# Substitutions in a minibinder against a DUF6985 domain-containing protein

The target was a DUF6985 domain-containing protein from Eubacteriales, possibly a single domain of it, and the binder was a helical protein of 78 residues.

Target sequence: MTDKTFGNIEYSEDYGYIAHKNVIFGGEEQSVEVTIVCDDDEEISQFQRDAFEALLQGWEELQHKIAAAILDYYNDEEKGAYGPDDEAEYELWWPDINTEEELVKKIHMASIIIDSEYVMESKGKNPVYILFDRDWGGEDLEDNGVAVLIEDGEVTEVGYKDFAF

Starting binder: MRRPSLEQRRIAARYFQLEEILRYRLRREGLPFDEPYPEDFLLERGILDEDEIEIEREFREEFPDKGDYLRRRDRFRR

Co-folded model of the target and the binder:
């Protein structure tokens, strides 16, 4: 099935529709899964199309805002929140990250989520979630992550990965 | 299929961030993570403070069936 905005899409009983998009993040091209959330009888809406198109139109500049926002989140909220007392092990769990260039090497785009307008309070702001895996916080790194909410080309919220679910 | 509201997602995010902290603090106490502990026990031992207990209460109020929440979350994790 092909959609005018999302390209080739597949139905997923769990979410709605799944698409893929090639984006450049941190200087590396990645194929990212795009989840378009639809309830049982919903079709992909213009609300969701507008949100995705706005994301893509502003992407080059937006990725820097994302990195800066996650860098602040790491240093202000997550770094050192728990973990070992031993200095060498502590530095493995909570590396010093001071620049966007350093930060982008420690996070990995997992998916883009475009929610239905039924649950979004930001109607007309083109909301999109992006999930990242992160390379800090201990041995079980793959289970934890960071999510950002993007509205009209700005990062409006950063939080623990569950924020986007 | 109902998606949580924006506020419910904020509550869940704070809770699961706290859960990672709680897991580590329990480990330091030699206590298993998978056992429920009374709030008074956590407070008296200094494992959680009042604000952290409130985060746990908010999550339980909004997501009374944690198992259902976890099954939905696993669908989003890749």
């Amino acid at each position: 099935m092909t959609d005018k905005t999302f390209g080739n899409i597949e139905y997923s009983e769990d979410y709605g529709y799944i698409a893929h998009k090639n984006v450049i993040f941190g200087g590396e091209e990645q194929s990212v899964e795009v989840t378009i959330v639809c309830d049982d009888d919903e079709e992909i809406s213009q609300f969701q199309r507008d949100a995705f198109e706005a994301l893509l139109q502003g992407w080059e500049e937006l990725q820097h805002k994302i990195a800066a926002a996650i860098l602040d989140y790491y240093n202000d909220e997550e770094k050192g929140a728990y973990g070992p007392d031993d200095e060498a092990e502590y530095e493995l769990w909570w590396p010093d990250i001071n620049t966007e260039e350093e930060l982008v090497k420690k996070i990995h785009m997992a998916s883009i989520i475009i929610d239905s307008e039924y649950v979004m309070e930001s109607k007309g702001k083109n909301p999109v979630y992006i999930l990242f895996d992160r390379d800090w916080g201990g041995e079980d790194l793959e289970d934890n992550g960071v999510a950002v909410l993007i509205e009209d080309g700005e990062v409006t919220e950063v939080g623990y990965k569950d924020f986007a679910f | 299929m109902r998606r949580p509201s924006l506020e419910q997602r904020r509550i869940a995010a704070r809770y699961f961030q706290l859960e990672e902290i709680l897991r580590y603090r329990l480990r330091r106490e030699g206590l298993p993570f998978d056992e429920p502990y009374p709030e008074d026990f956590l407070l008296e031992r200094g494992i959680l403070d009042e604000d952290e207990i409130e985060i746990e209460r908010e999550f339980r109020e909004e997501f009374p069936d944690k198992g259902d929440y976890l099954r939905r979350r696993d669908r989003f994790r890749r």

The target's site combined acidic residues, including Asp115, Asp143, Glu157 and Asp162, with aromatic ones, including Tyr15, Tyr82, Tyr160, Phe163 and Phe165. The binder met it with its first and fourth helices and both tails.

All structures and effects on binding were computed rather than measured. Each mutant was built from and compared with the reference, the best design up to that point. Substituted positions belong to the binder, and their contact partners to the target.

1. Arg9 to His was paired with Arg73 to Leu. Arg9 had formed a salt bridge with Asp115, hydrogen-bonded to Tyr129 and the Phe165 backbone, and touched Phe163. Arg73 had paired with Asp162 and rested on Phe165. The mutant was predicted to be severely damaging, and no reliable binding arrangement emerged. Losing two long, positive side chains probably cost too much on this acidic surface.

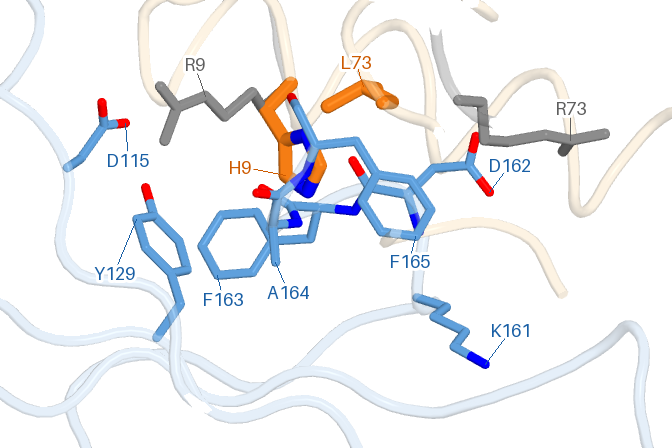
Arg9 to His and Arg73 to Leu, laid onto the reference pose near Asp115, Tyr129 and Asp162, with old side chains gray, new ones orange and target residues blue. Each close-up shows one of several predicted models, with close polar atoms joined by dashes; only those that persist from model to model count as bonds in the text.

2. Arg3, which touched Val37 and Val119 and paired with Asp115, became Lys, while Arg73, the partner of Asp162, became Ala. Heavy damage was predicted. Lys3 kept the salt bridge but left both valines, and Ala73 made no lasting contact. Binder Arg77 picked up Asp162, apparently without making up the loss.

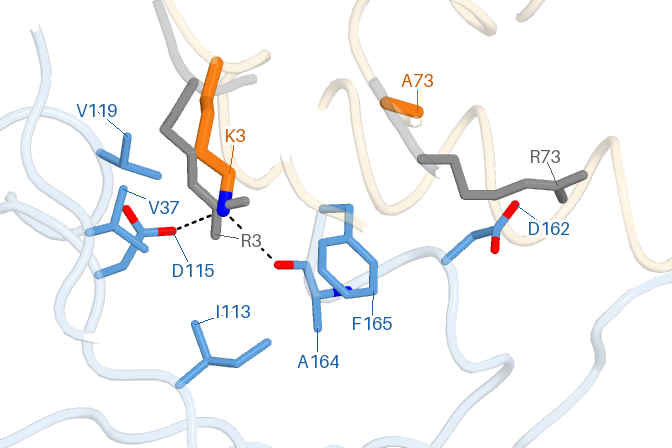
Arg3 to Lys and Arg73 to Ala, with Val37, Asp115 and Asp162.

3. Gln17 to Glu altered a residue that hydrogen-bonded to Tyr73 and lay against Tyr160. This was predicted to be damaging. Glu17 still touched Tyr160 but lost the hydrogen bond, and binder Arg9 and Arg10 also shed contacts, so the cost may not have been purely local.

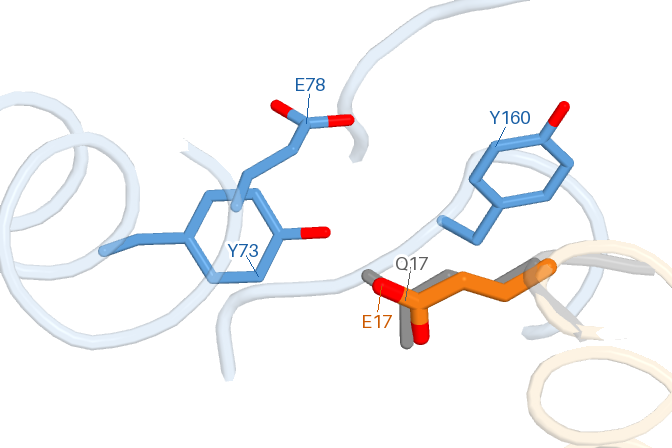
Gln17 to Glu, with Tyr73, Glu78 and Tyr160.

4. Phe16 to Glu came with Arg72 to His. Phe16 had rested against Tyr160 and Asp162, whereas Arg72 only grazed Phe165. The pair was predicted to be damaging. His72 remained marginal, and Glu16 kept both neighbours but placed a negative charge beside Asp162, a plausible source of repulsion.

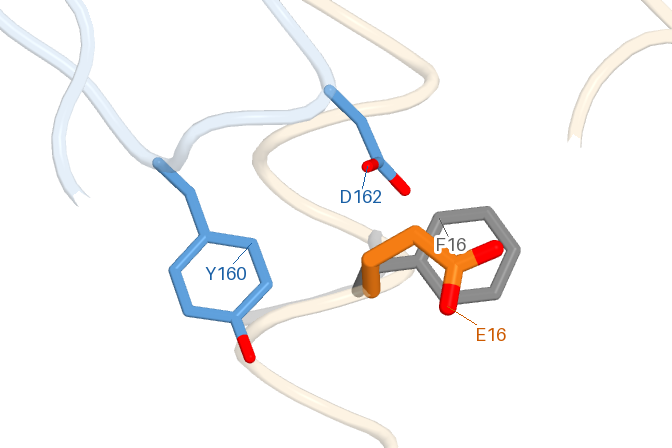
Phe16 to Glu, with Tyr160 and Asp162.

5. Arg9 to Lys changed the partner of Asp115, Tyr129 and Phe165, and Ala13 to Glu changed a small residue tucked against Tyr160 and Phe163. Together they were predicted to be severely damaging, leaving no trustworthy pose. Lysine offers fewer hydrogen bonds than arginine, and glutamate may have crowded the rings. Either could have been responsible.

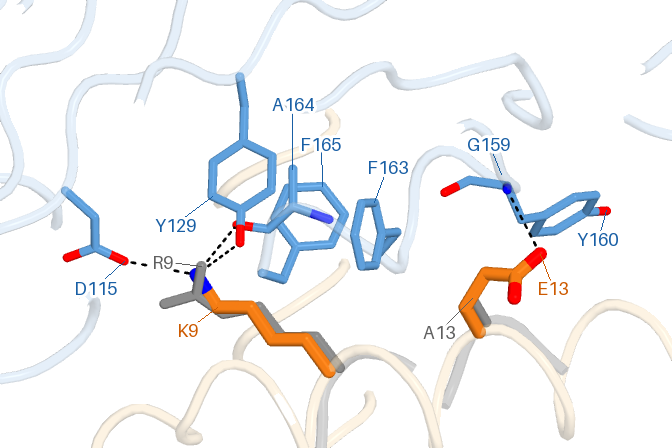
Arg9 to Lys and Ala13 to Glu, with Asp115, Tyr129, Tyr160 and Phe163.

6. Arg75 to Lys and Phe76 to Tyr were made together. Arg75 had touched Asp14 and Tyr15, Phe76 had nestled among Tyr15, Ile113 and Phe165, and both had backbone hydrogen bonds to Tyr15. The prediction was a damaging effect. Lys75 no longer lay against Tyr15, and Tyr76 lost Ile113 and its backbone bond. The added hydroxyl may have suited this hydrophobic spot poorly.

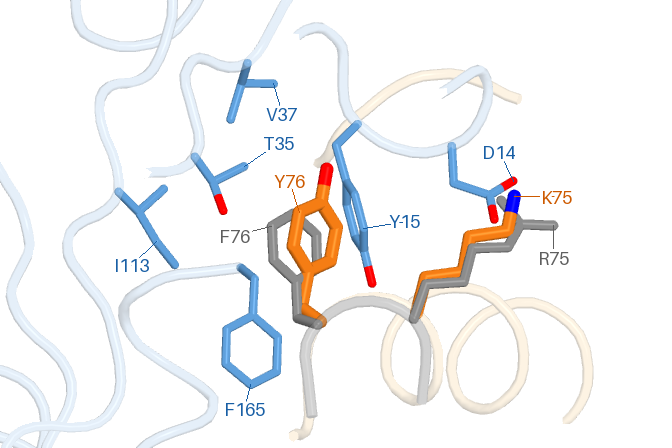
Arg75 to Lys and Phe76 to Tyr, with Asp14, Tyr15, Ile113 and Phe165.

7. Glu20, in the first helix against Tyr82 and Tyr160, became Pro. The substitution was predicted to be advantageous, and this mutant became the reference. Pro20 touched only Tyr82, so the contacts did not explain the gain. Removing a negative charge near an acidic target may have helped, although proline usually strains a helix.

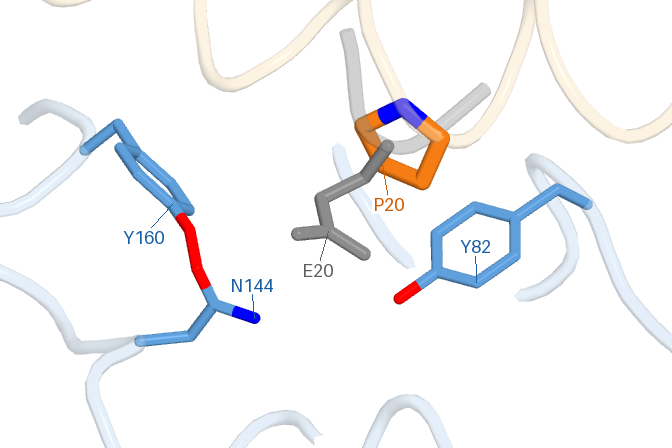
Glu20 to Pro, with Tyr82, Asn144 and Tyr160.

8. Arg75 to Asn was combined with Arg77 to Met. In the new reference, Arg75 touched Asp14, and Arg77 sat near the like charge of Lys161. The pair was predicted to be tolerated, with essentially no change, and was not kept. Asn75 merely brushed Tyr15, while Met77 settled against Leu131, Lys161 and Phe165. Loss and gain may have cancelled.

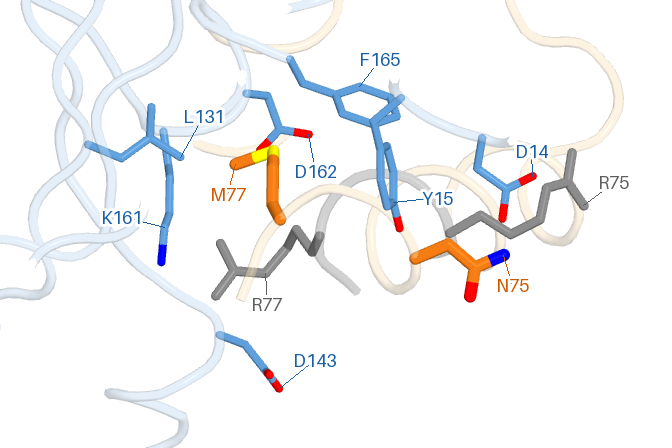
Arg75 to Asn and Arg77 to Met, with Asp14, Tyr15, Leu131 and Lys161.

9. Phe16, beside Tyr160 and Asp162, became Met, and Tyr69, hydrogen-bonded to Asp162, became Val. Severe damage was predicted, and the binder could not be placed with confidence. Both substitutions removed rings around Asp162, and valine cannot supply the hydrogen bond, so that region probably lost support.

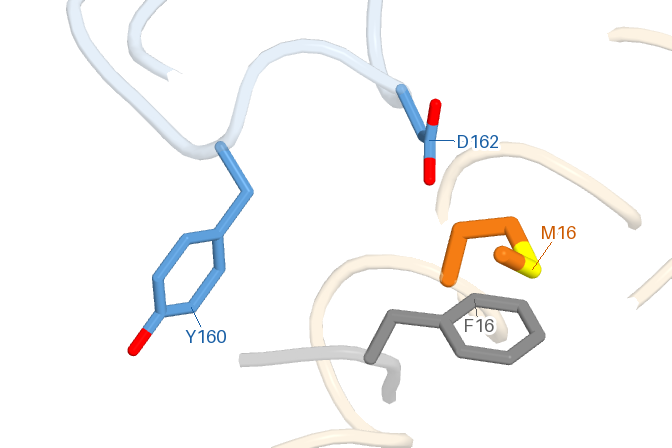
Phe16 to Met, with Tyr160 and Asp162.

10. Tyr69 to Phe and Arg73 to Ser changed two polar partners of Asp162. This mutant was predicted to be highly damaging. Phe69 only grazed Phe165, and Ser73 touched that ring but not the aspartate. Binder Arg77 again reached Asp162, yet seemed an inadequate replacement for the hydroxyl and arginine.

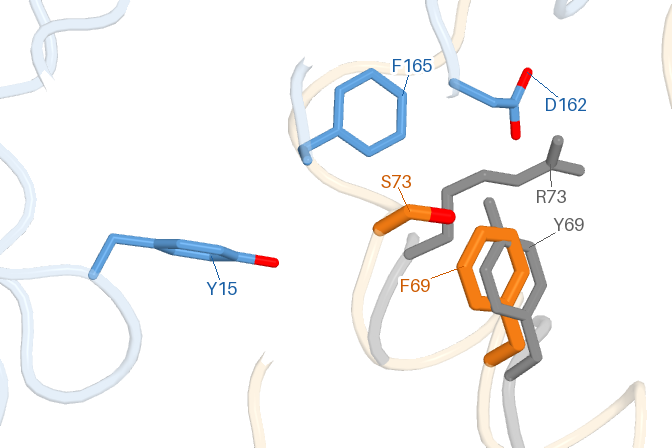
Tyr69 to Phe and Arg73 to Ser, with Tyr15, Asp162 and Phe165.

11. Tyr69 to Arg replaced the hydrogen-bond donor to Asp162, and Arg72 to Gln replaced a faint contact with Phe165. They were predicted to be severely damaging, with no dependable pose. Arginine can pair with aspartate, so tyrosine's shape may have mattered too, though the effect of Gln72 could not be separated.

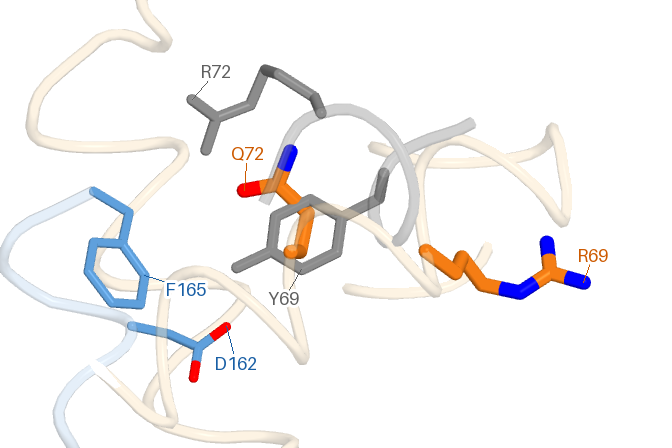
Tyr69 to Arg and Arg72 to Gln, laid onto the reference pose near Asp162 and Phe165.

12. Arg10 to Val was joined by Gln17 to Glu. Arg10 had paired with Glu157 and touched Phe163, while Gln17 had contacted Tyr73 and Tyr160. The combination was predicted to be advantageous and became the reference. Val10 made no lasting contact, Glu17 lay on Tyr160 near the like charge of Glu77, and binder Arg73 gained a hydrogen bond to Asn144. These contacts hardly explained the gain. Glu17 had been unfavorable alone in mutant 3, so its effect may have depended on Val10 or Pro20, or Val10 may have outweighed it.

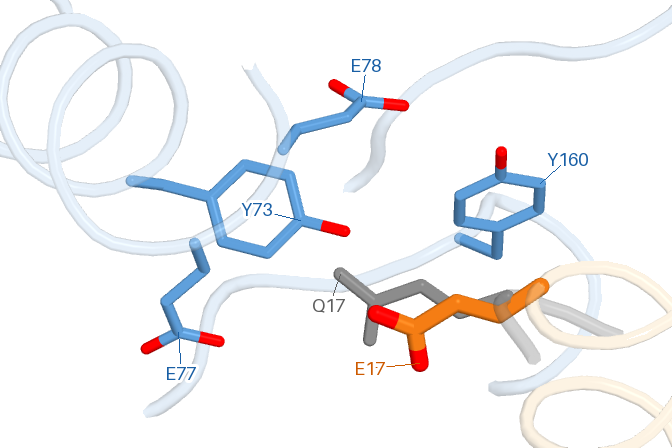
Gln17 to Glu, with Tyr73, Glu77, Glu78 and Tyr160.

13. Met1, whose backbone hydrogen-bonded to Asp14, became Arg, and Glu17, against Tyr160 and near Glu77, became Asp. The prediction was severe damage, without a credible pose. Aspartate is shorter and less suited to helices, which may have disturbed the fit at Tyr160, but Arg1 could also have contributed.

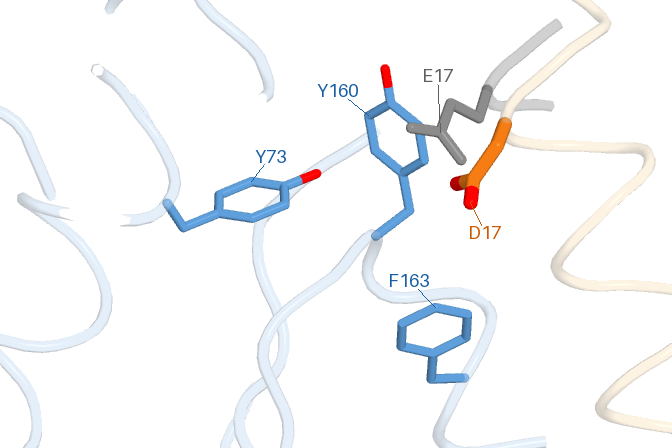
Glu17 to Asp, with Tyr73, Tyr160 and Phe163.

14. Leu6 to Arg accompanied Arg77 to Lys. Leu6 had only skimmed Tyr129 and Phe163, and Arg77 was loosely near Asp133, Asp143 and Lys161. Predicted to be advantageous, this mutant became the reference. Arg6 formed a salt bridge with Glu157, the former partner of Arg10, and Lys77 formed one with Asp143. Binder Arg27 and Arg78 also gained bridges to Glu139 and Asp135. Better charge pairing was the likely reason.

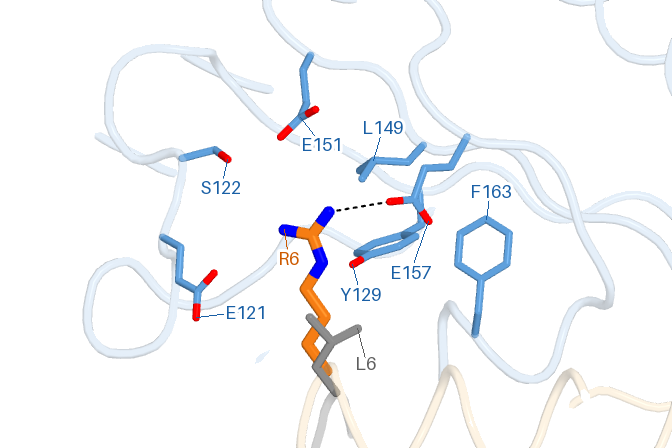
Leu6 to Arg, with Tyr129, Glu151, Glu157 and Phe163.

15. Arg6 to Ala changed only the partner of Glu157. It was predicted to be severely damaging. Ala6 scarcely reached Val119, and binder Met1, Arg2 and Arg27 lost their links to Asp14, Asp39 and Glu139. This single substitution suggested that Arg6 helped seat the binder well beyond its own salt bridge.

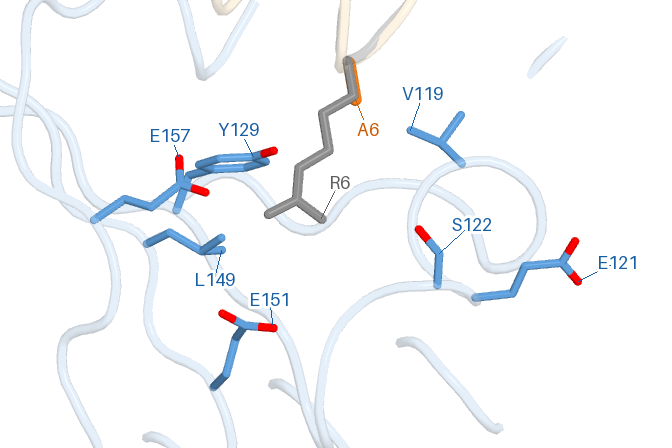
Arg6 to Ala, with Val119, Tyr129 and Glu157.

16. Ala12, faintly touching Asp162, became Val, and Arg78 became Tyr. Arg78 had paired with Asp135, touched Asp133 and hydrogen-bonded to the backbones of Arg134 and Glu142. A strongly damaging effect was predicted. Val12 pressed against Asp162, while Tyr78 held no stable contact. Losing the tail's charged anchor was a likely cause, though the bulkier valine may have shared the blame.

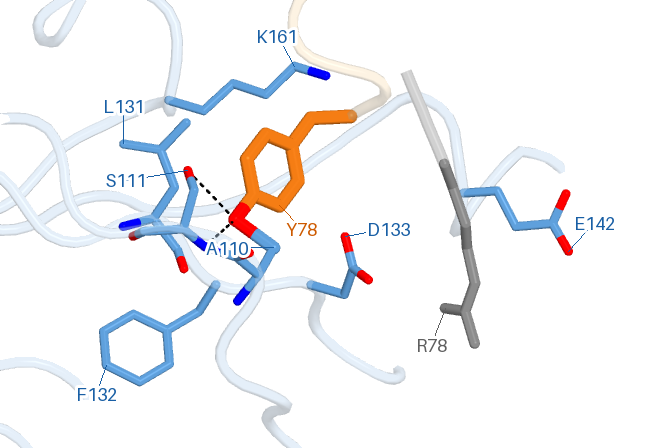
Arg78 to Tyr, with the old binder laid onto the new pose near Leu131, Asp133 and Glu142.

17. Arg6 to Glu and Arg27 to Pro replaced the salt-bridge partners of Glu157 and Glu139. The two were predicted to be severely damaging. Glu6 paired with Lys123 but sat near the like charge of Glu157, and Pro27 made no persistent contact. Losing both original bridges probably outweighed the new one, and proline may also have bent the helix.

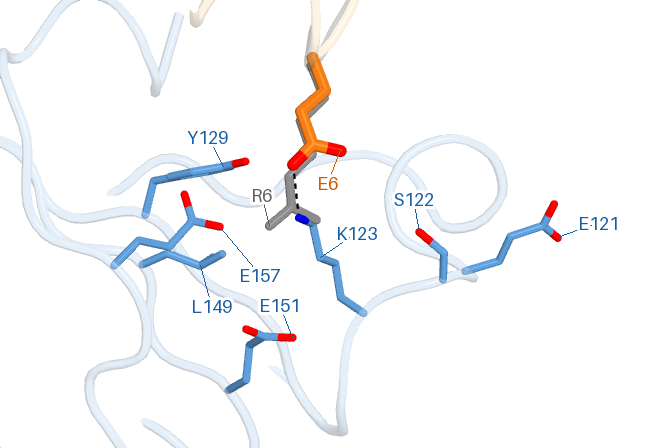
Arg6 to Glu, with Lys123, Glu151 and Glu157.

The best design was mutant 14, carrying Leu6 to Arg, Arg10 to Val, Gln17 to Glu, Glu20 to Pro and Arg77 to Lys. It was predicted to bind far better than the starting binder, with a confidently modelled interface.

Final binder: MRRPSREQRVIAARYFELEPILRYRLRREGLPFDEPYPEDFLLERGILDEDEIEIEREFREEFPDKGDYLRRRDRFKR

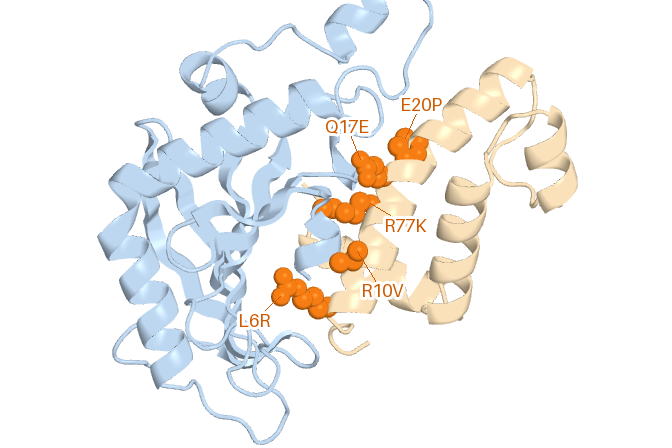
The final complex, with the target pale blue, the binder pale orange and side chains that differ from the start as orange spheres.

Overall, the predictions favored long, positive binder side chains facing the target's acids. The clearest case was Arg6 at Glu157. Arg73 at Asp162, Arg78 at Asp135 and Arg9 at Tyr129 and Phe163 to Phe165 also appeared important, although they were only changed alongside other residues. Arg3, Arg27 and Lys77 added further salt bridges.

Between these charges, the models favored Tyr69 donating a hydrogen bond to Asp162, Phe16 beside the same aspartate, Phe76 in the hydrophobic patch of Tyr15, Ile113 and Phe165, and a small Ala13 against Phe163. Pro20 was preferred to glutamate beside Tyr82, while Glu17 was favored only together with Val10 in the Pro20 design. The predictions argued against shortening the anchoring arginines, stripping Asp162 of its partners, or introducing acids at binder positions 6, 13 and 16.